# A nanobody against a GNAT acetyltransferase domain

The target was an acetyltransferase (GNAT) domain-containing protein from *Proteiniborus ethanoligenes*.

Target sequence: MLIARKAKDAKDNNEMLNILKQNYIDCNIENSSLSYIIEEDNNIIGGCNFYFIKDNAVINFLVIDKNKTGEKIGDGLLRAVLNYCLINGIKNAYFLGNNQYFIKKGFREEREFNKDVFEKTDKKSDTVLVCNIEKFLSKKCCP

Starting nanobody, numbered sequentially along the chain: QVQLQESGGGLVQPGGSLRLSCAASGTIGRLPQIGWYRQAPGKERELVASIVRNGDIDYAESVEGRFTISRDNVKNTLYLQMNSLKPEDTAMYYCRDIPYGSWGQGTQVTVSS

Predicted structure:
């Protein structure tokens, strides 16, 4: 049984950090950021870390345990995070970097600079990916 | 662009209580995440408690069970009720539009016998 939920304690964060390490991702989890985890039968098998800037969210990472198969787990986690963003008044979600998973899911390369997002972030990237959350959640592509 | 002003700090004995207030110049309920930080002398600022717009609340482990964050959207005020205060809670306290809002002057809390 797969359950996506907000991370609630240090145990959740530590398990997310273990999965990051398995995937060779060098990211910190800041206390001011927000996280969702995904569990399979009470085992944490993935996580997504993000934060808000005005009506935008910035995704720091989305990771799944390398020993788990299929995009269905990652898709479920992403939809849960975007729904959480939506109910909190967030309109767009960003990922700073060239990431094929997000591109495949319908994030598009942002050609116009968003000052609110870029002035506030420490991360620099040649590629910025963006998703309109309402459109993503309401207009998912057909199988 | 929402300006936040802290108040309610003071000197209190261990075991005492204080309520901090954070008055907002705009609609506080529209901020996606707002909360309280504190900075003790010689230490980095740390997040103490936060409220997400949908009402989700997070506390630092060191204050959970003793501090209560609340938000009054009619009065545009964020509160931090601090009970069972300890000397370790001595710090300058700040409210903030998380994570990139400007820092205010803060309000000093001192717990000493």
């Amino acid at each position: 049984m797969l359950i996506a939920r907000k991370a609630k304690d240090a145990k959740d964060n530590n398990e997310m950090l273990n999965i990051l390490k398995q995937n060779y991702i060098d990211c910190n989890i800041e206390n001011s950021s927000l996280s969702y985890i995904i569990e399979e039968d009470n085992n944490i098998i993935g996580g997504c870390n993000f934060y808000f800037i005005k009506d935008n969210a910035v995704i720091n990472f989305l990771v799944i345990d390398k020993n788990k198969t299929g995009e269905k787990i990652g898709d479920g986690l992403l939809r849960a995070v975007l729904n959480y963003c939506l109910i909190n008044g967030i309109k767009n979600a960003y990922f700073l970097g060239n990431n094929q998973y997000f591109i495949k899911k319908g994030f598009r390369e942002e050609r116009e600079f968003n000052k609110d997002v870029f002035e506030k972030t420490d991360k620099k990237s040649d590629t910025v990916l963006v998703c309109n959350i309402e459109k993503f959640l309401s207009k998912k592509c057909c199988p | 662009q929402v300006q936040l002003q802290e108040s309610g700090g003071g000197l209190v004995q261990p075991g005492g209580s204080l309520r901090l207030s954070c008055a907002a110049s705009g609609t506080i309920g529209r901020l996606p995440q707002i909360g309280w930080y504190r900075q003790a002398p010689g230490k980095e600022r740390e997040l103490v408690a936060s409220i997400v717009r949908n009402g989700d609340i997070d506390y630092a482990e060191s204050v959970e069970g003793r501090f209560t964050i609340s938000r009054d959207n009619v009065k545009n005020t964020l509160y931090l009720q601090m009970n069972s205060l300890k000397p370790e809670d001595t710090a300058m306290y700040y409210c903030r539009d998380i994570p990139y809002g400007s820092w205010g002057q803060g309000t000093q809390v001192t717990v000493s016998s």

Every structure and outcome described here is a computer prediction, with no laboratory measurement behind it.

## CDR1 and CDR2 at the target's strands and helix

Round 1 made the mutation D58Q in the binder's CDR2, where Asp58 formed a salt bridge with the target's Lys6. The modelled interface held steady, and the starting design remained the running best. Gln58 hydrogen-bonded to the backbone of the target's Asn31 and Ser33, which may have offset the lost charge pair.

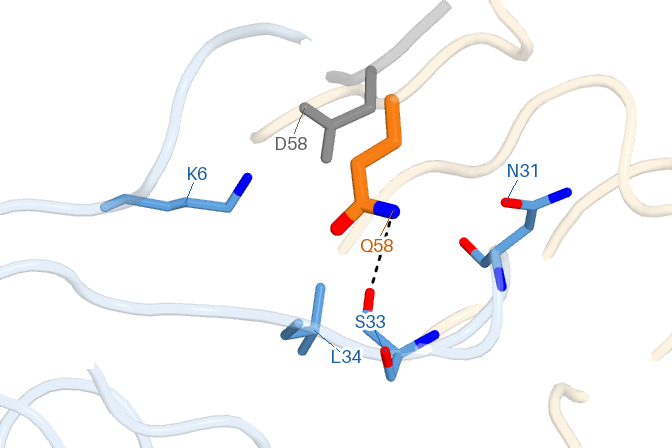
D58Q near the target's Lys6, Asn31 and Ser33, with the old side chain gray, the new one orange and target residues blue. Throughout, dashed lines are the polar contacts of just the one model drawn; the text goes by what most predictions agree on, which may be fewer bonds.

In round 2, Q33D replaced a CDR1 glutamine that packed against the target's Leu34. The modelled interface deteriorated sharply, leaving no reliable binding pose. Aspartate is shorter and charged, and was probably costly to strip of water beside a hydrophobic leucine.

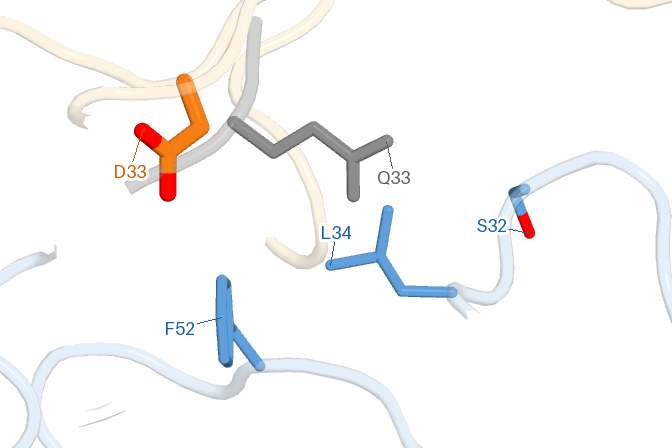
Q33D overlaid on the earlier pose, near the target's Leu34 and Phe52.

Round 3 tried D58E, lengthening the binder's salt-bridge partner for the target's Lys6. A large deterioration of the modelled interface followed, and the nanobody could not be placed with confidence. Charge alone evidently did not suffice, yet length alone was no explanation, since the similarly sized glutamine had been tolerated.

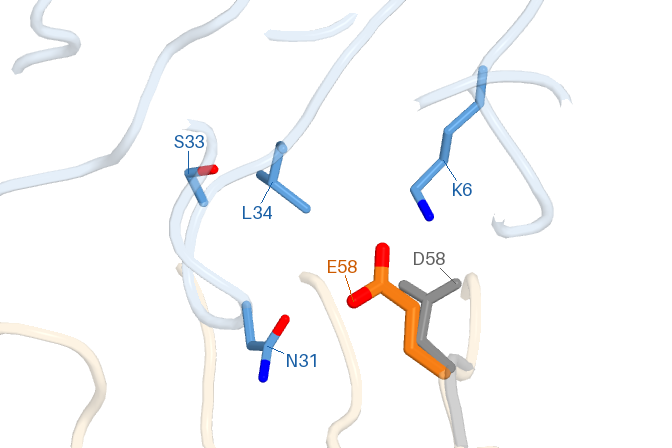
D58E overlaid on the earlier pose, near the target's Lys6 and Asn31.

The binder's Pro32, in CDR1, rested against the target's Phe52, and round 4 changed it with P32Y. The modelled interface deteriorated greatly. No dependable pose emerged, perhaps because the large, rigid ring did not fit the space beside Phe52.

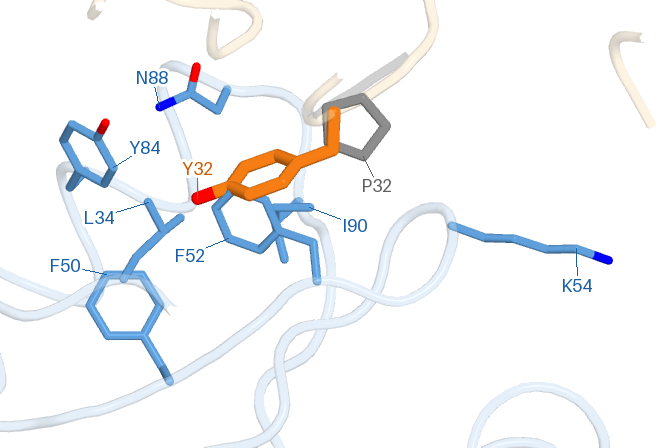
P32Y overlaid on the earlier pose, near the target's Phe52, Tyr84 and Ile90.

Round 5 introduced V52A in CDR2, trimming a valine that packed against Tyr84 and Asn88 on a target helix. The modelled interface deteriorated severely and the pose became uncertain. Removing the valine's methyl groups probably left a gap against the helix.

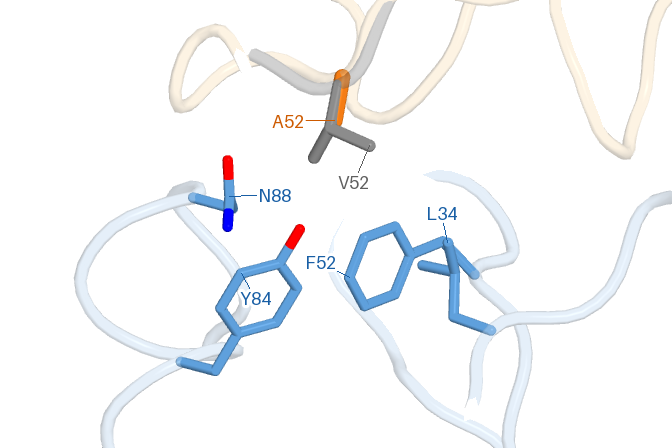
V52A overlaid on the earlier pose, near the target's Tyr84 and Asn88.

With P32K, round 6 put a lysine in place of the proline that touched the target's Phe52. The result was a steep deterioration of the modelled interface, with no convincing placement of the binder. A long, charged side chain was plausibly ill suited to this aromatic surface, especially with the target's Lys54 nearby.

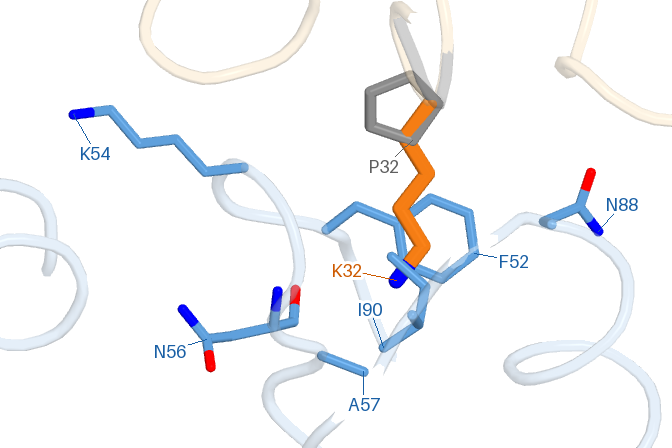
P32K overlaid on the earlier pose, near the target's Phe52, Lys54 and Ile90.

Round 7 tested N54D in CDR2, where Asn54 packed against the target's Asn88 and shared a backbone hydrogen bond with it. The modelled interface deteriorated, and its geometry was left in doubt. The two side chains are nearly the same shape, so the likely cause was the added negative charge or the loss of the amide donor.

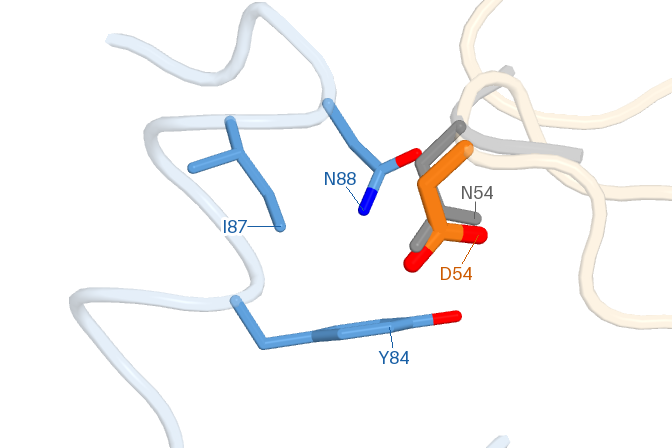
N54D near the target's Tyr84, Ile87 and Asn88.

In round 8, P32I substituted isoleucine for the proline lying against the target's Phe52. The modelled interface improved, and this variant became the running best. Ile32 kept the Phe52 contact and also reached the target's Ile90. A branched hydrocarbon seemed to fill this nonpolar patch without the bulk of tyrosine or the charge of lysine.

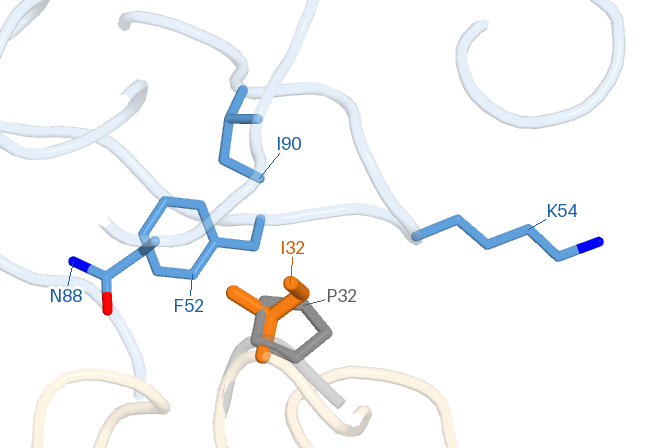
P32I near the target's Phe52 and Ile90.

Round 9 applied N54S to that design, shortening the asparagine that packed against and hydrogen-bonded to the target's Asn88. The modelled interface improved, so the mutation was carried forward alongside P32I. Ser54 retained the backbone hydrogen bond, added a further bond to Asn88 and touched the target's Ile87. Nearby, the binder's Arg53 gained a backbone hydrogen bond to Asn88, and its Asp56 formed a salt bridge with the target's Lys6. The small, neutral side chain may have let the whole loop settle against the helix.

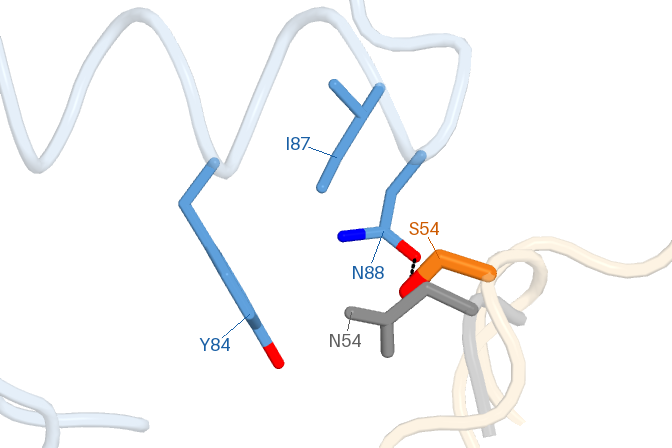
N54S near the target's Ile87 and Asn88.

Round 10 made R53S, replacing the CDR2 arginine that packed against the target's Asn88 and bonded to it through the backbone. The modelled interface deteriorated drastically, and no trustworthy pose was found. Serine could in principle make the same backbone bond, which suggested that the arginine side chain mattered for packing or for the loop's shape.

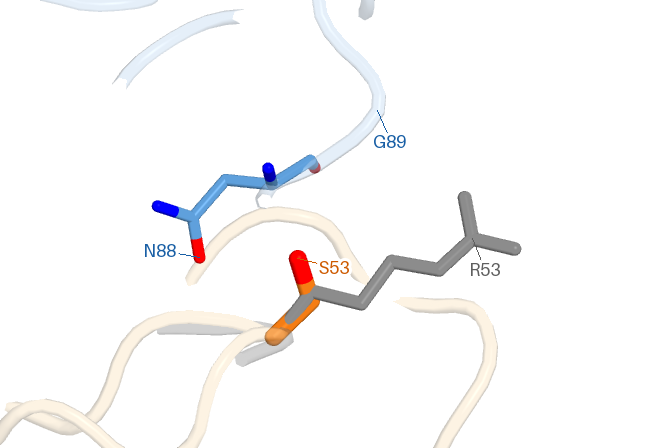
R53S overlaid on the earlier pose, near the target's Asn88 and Gly89.

In the running best, Ile32 contacted the target's Phe52 and Gly89, and round 11 exchanged it through I32Q. The modelled interface deteriorated, so isoleucine stayed. Gln32 packed against the target's Phe52 and Ile90 and hydrogen-bonded to its Asp55. That bond apparently did not repay the cost of setting a polar amide against a nonpolar patch.

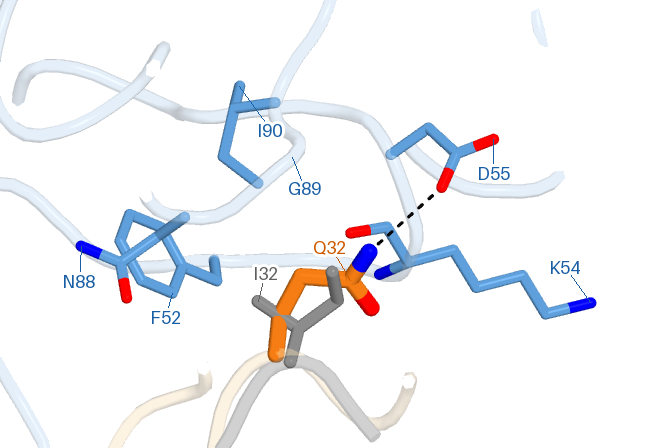
I32Q near the target's Phe52, Asp55 and Ile90.

Round 12 introduced S54M at the serine that touched the target's Ile87 and hydrogen-bonded to its Asn88. A major deterioration of the modelled interface resulted, without a credible pose. Methionine lacks the hydroxyl and probably crowded the end of the helix, consistent with a site for a small, neutral, polar residue.

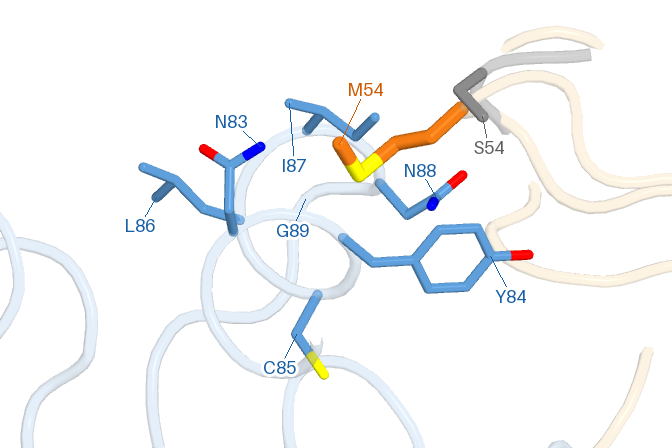
S54M overlaid on the earlier pose, near the target's Ile87 and Asn88.

In round 13, V52L enlarged the binder's valine, which at this stage packed against the target's Asn88. The modelled interface deteriorated markedly. Leu52 touched the target's Phe52, Tyr84 and Asn88, but contacts elsewhere disappeared. The binder's Gln33 lost a hydrogen bond to the backbone of the target's Ser32, and its framework Leu47 parted from the target's Asn31 and Ser32. Leucine may have acted as a wedge; taken with alanine, it pointed to a narrow size tolerance.

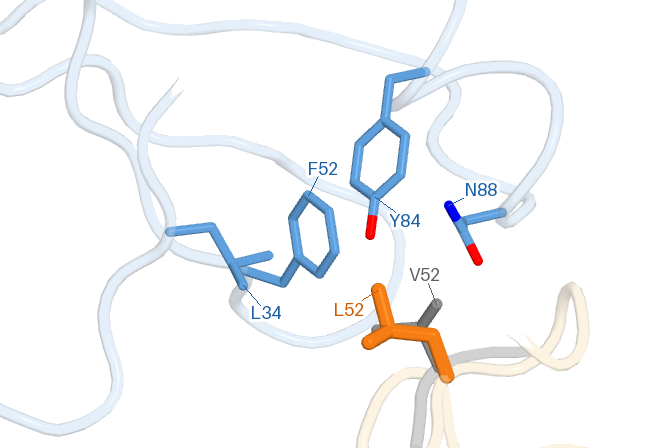
V52L near the target's Phe52, Tyr84 and Asn88.

Round 14 placed an aromatic ring, by D58Y, where the binder's aspartate paired with the target's Lys6. The modelled interface deteriorated heavily, and the binding geometry was unresolved. Because glutamine had also given up the salt bridge without harm, the ring's bulk was the more likely cause.

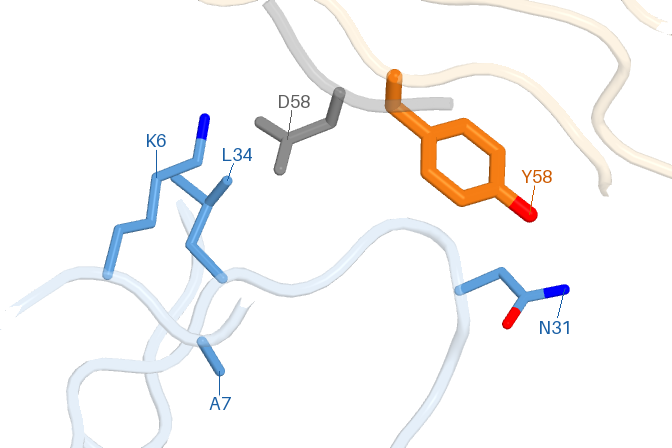
D58Y near the target's Lys6, Ala7 and Asn31.

## CDR3 and the facing target surface

Round 15 moved to CDR3 with P99Y, at a proline that only grazed the target's Ser32 and Phe52. The modelled interface deteriorated sharply, yielding no reliable pose. So light a contact did not explain the loss; proline may have held the short loop in shape, or tyrosine may have been too large.

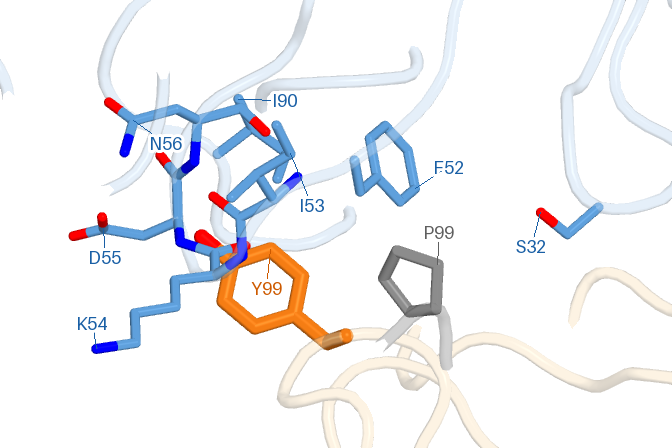
P99Y overlaid on the earlier pose, near the target's Ser32, Phe52 and Ile53.

In round 16, Y100R replaced a CDR3 tyrosine that packed against the target's Ile53 and Lys120 and hydrogen-bonded to the Lys120 backbone. The modelled interface improved greatly, making this the running best. Arg100 lay against the target's Lys54, and that pairing of like charges did not itself explain the gain. However, the binder's Gln33 and Pro99 now packed against the target's Phe52, and its Ile32 reached the target's Asp55. Exchanging the rigid ring for a flexible chain may have allowed both loops to seat more closely.

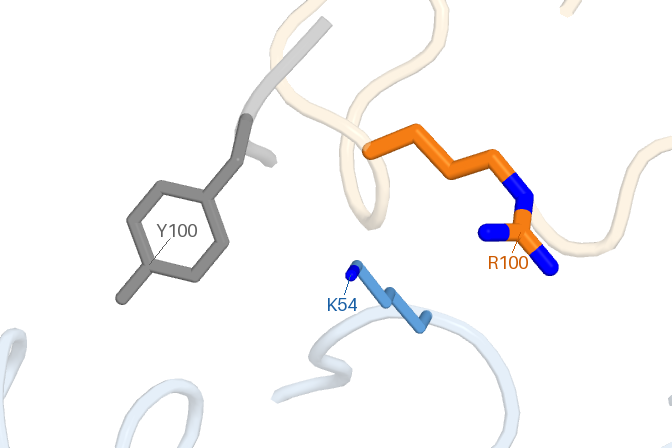
Y100R near the target's Lys54, with the old binder overlaid on the new pose.

Round 17 tested R96K at the base of CDR3, where Arg96 had no persistent contact with the target. The modelled interface was essentially unchanged, and the running best kept its arginine. Lys96 made no lasting contact either, as might be expected of a conservative exchange outside the contact surface.

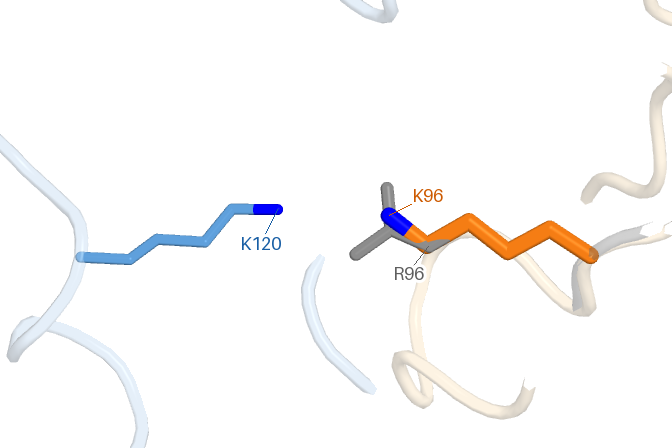
R96K, shown with the target's Lys120.

## The assembled interface

The best design overall carried P32I, N54S and Y100R. Its modelled interface was greatly improved over the start and was predicted with confidence.

Final sequence: QVQLQESGGGLVQPGGSLRLSCAASGTIGRLIQIGWYRQAPGKERELVASIVRSGDIDYAESVEGRFTISRDNVKNTLYLQMNSLKPEDTAMYYCRDIPRGSWGQGTQVTVSS

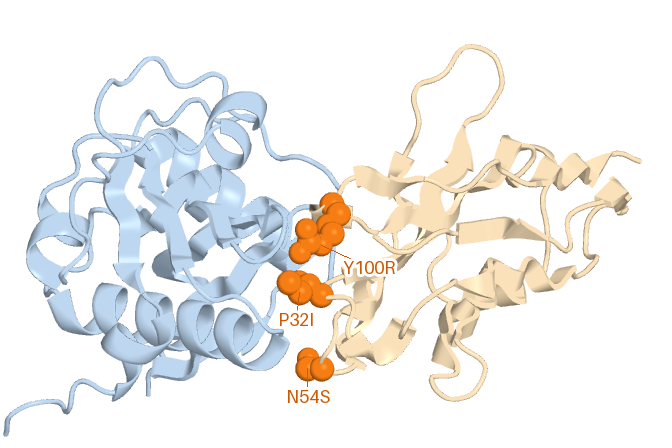
The whole final complex, with the target pale blue, the binder pale orange and the side chains that differ from the start as orange spheres.

Around the target's Phe52 and Ile90, the predictions favored a medium-sized hydrophobic residue at binder position 32: isoleucine outperformed proline and glutamine, while tyrosine and lysine fared badly. They also favored keeping Gln33 over aspartate, with the framework's Leu47 resting on the target's Asn31 and Ser32.

At the target's helix, centred on Asn88, the preferred binder residues were valine at 52, arginine at 53 and a small, neutral hydrogen-bonding serine at 54. Shrinking or enlarging 52, shortening 53, and adding charge or bulk at 54 were all disfavored. The binder's Asp56 and Asp58 paired with the target's Lys6; position 58 also accepted glutamine, but neither glutamate nor tyrosine.

In CDR3, the predictions favored the binder's Pro99, which ended up packed along the target's Phe52 to Lys54 with a backbone-to-backbone hydrogen bond to Lys54, followed by arginine at 100. Tyrosine was disfavored at both positions. Across the interface, this target appeared to reward side chains sized to let neighbouring loops seat together, more than extra contacts at any single residue.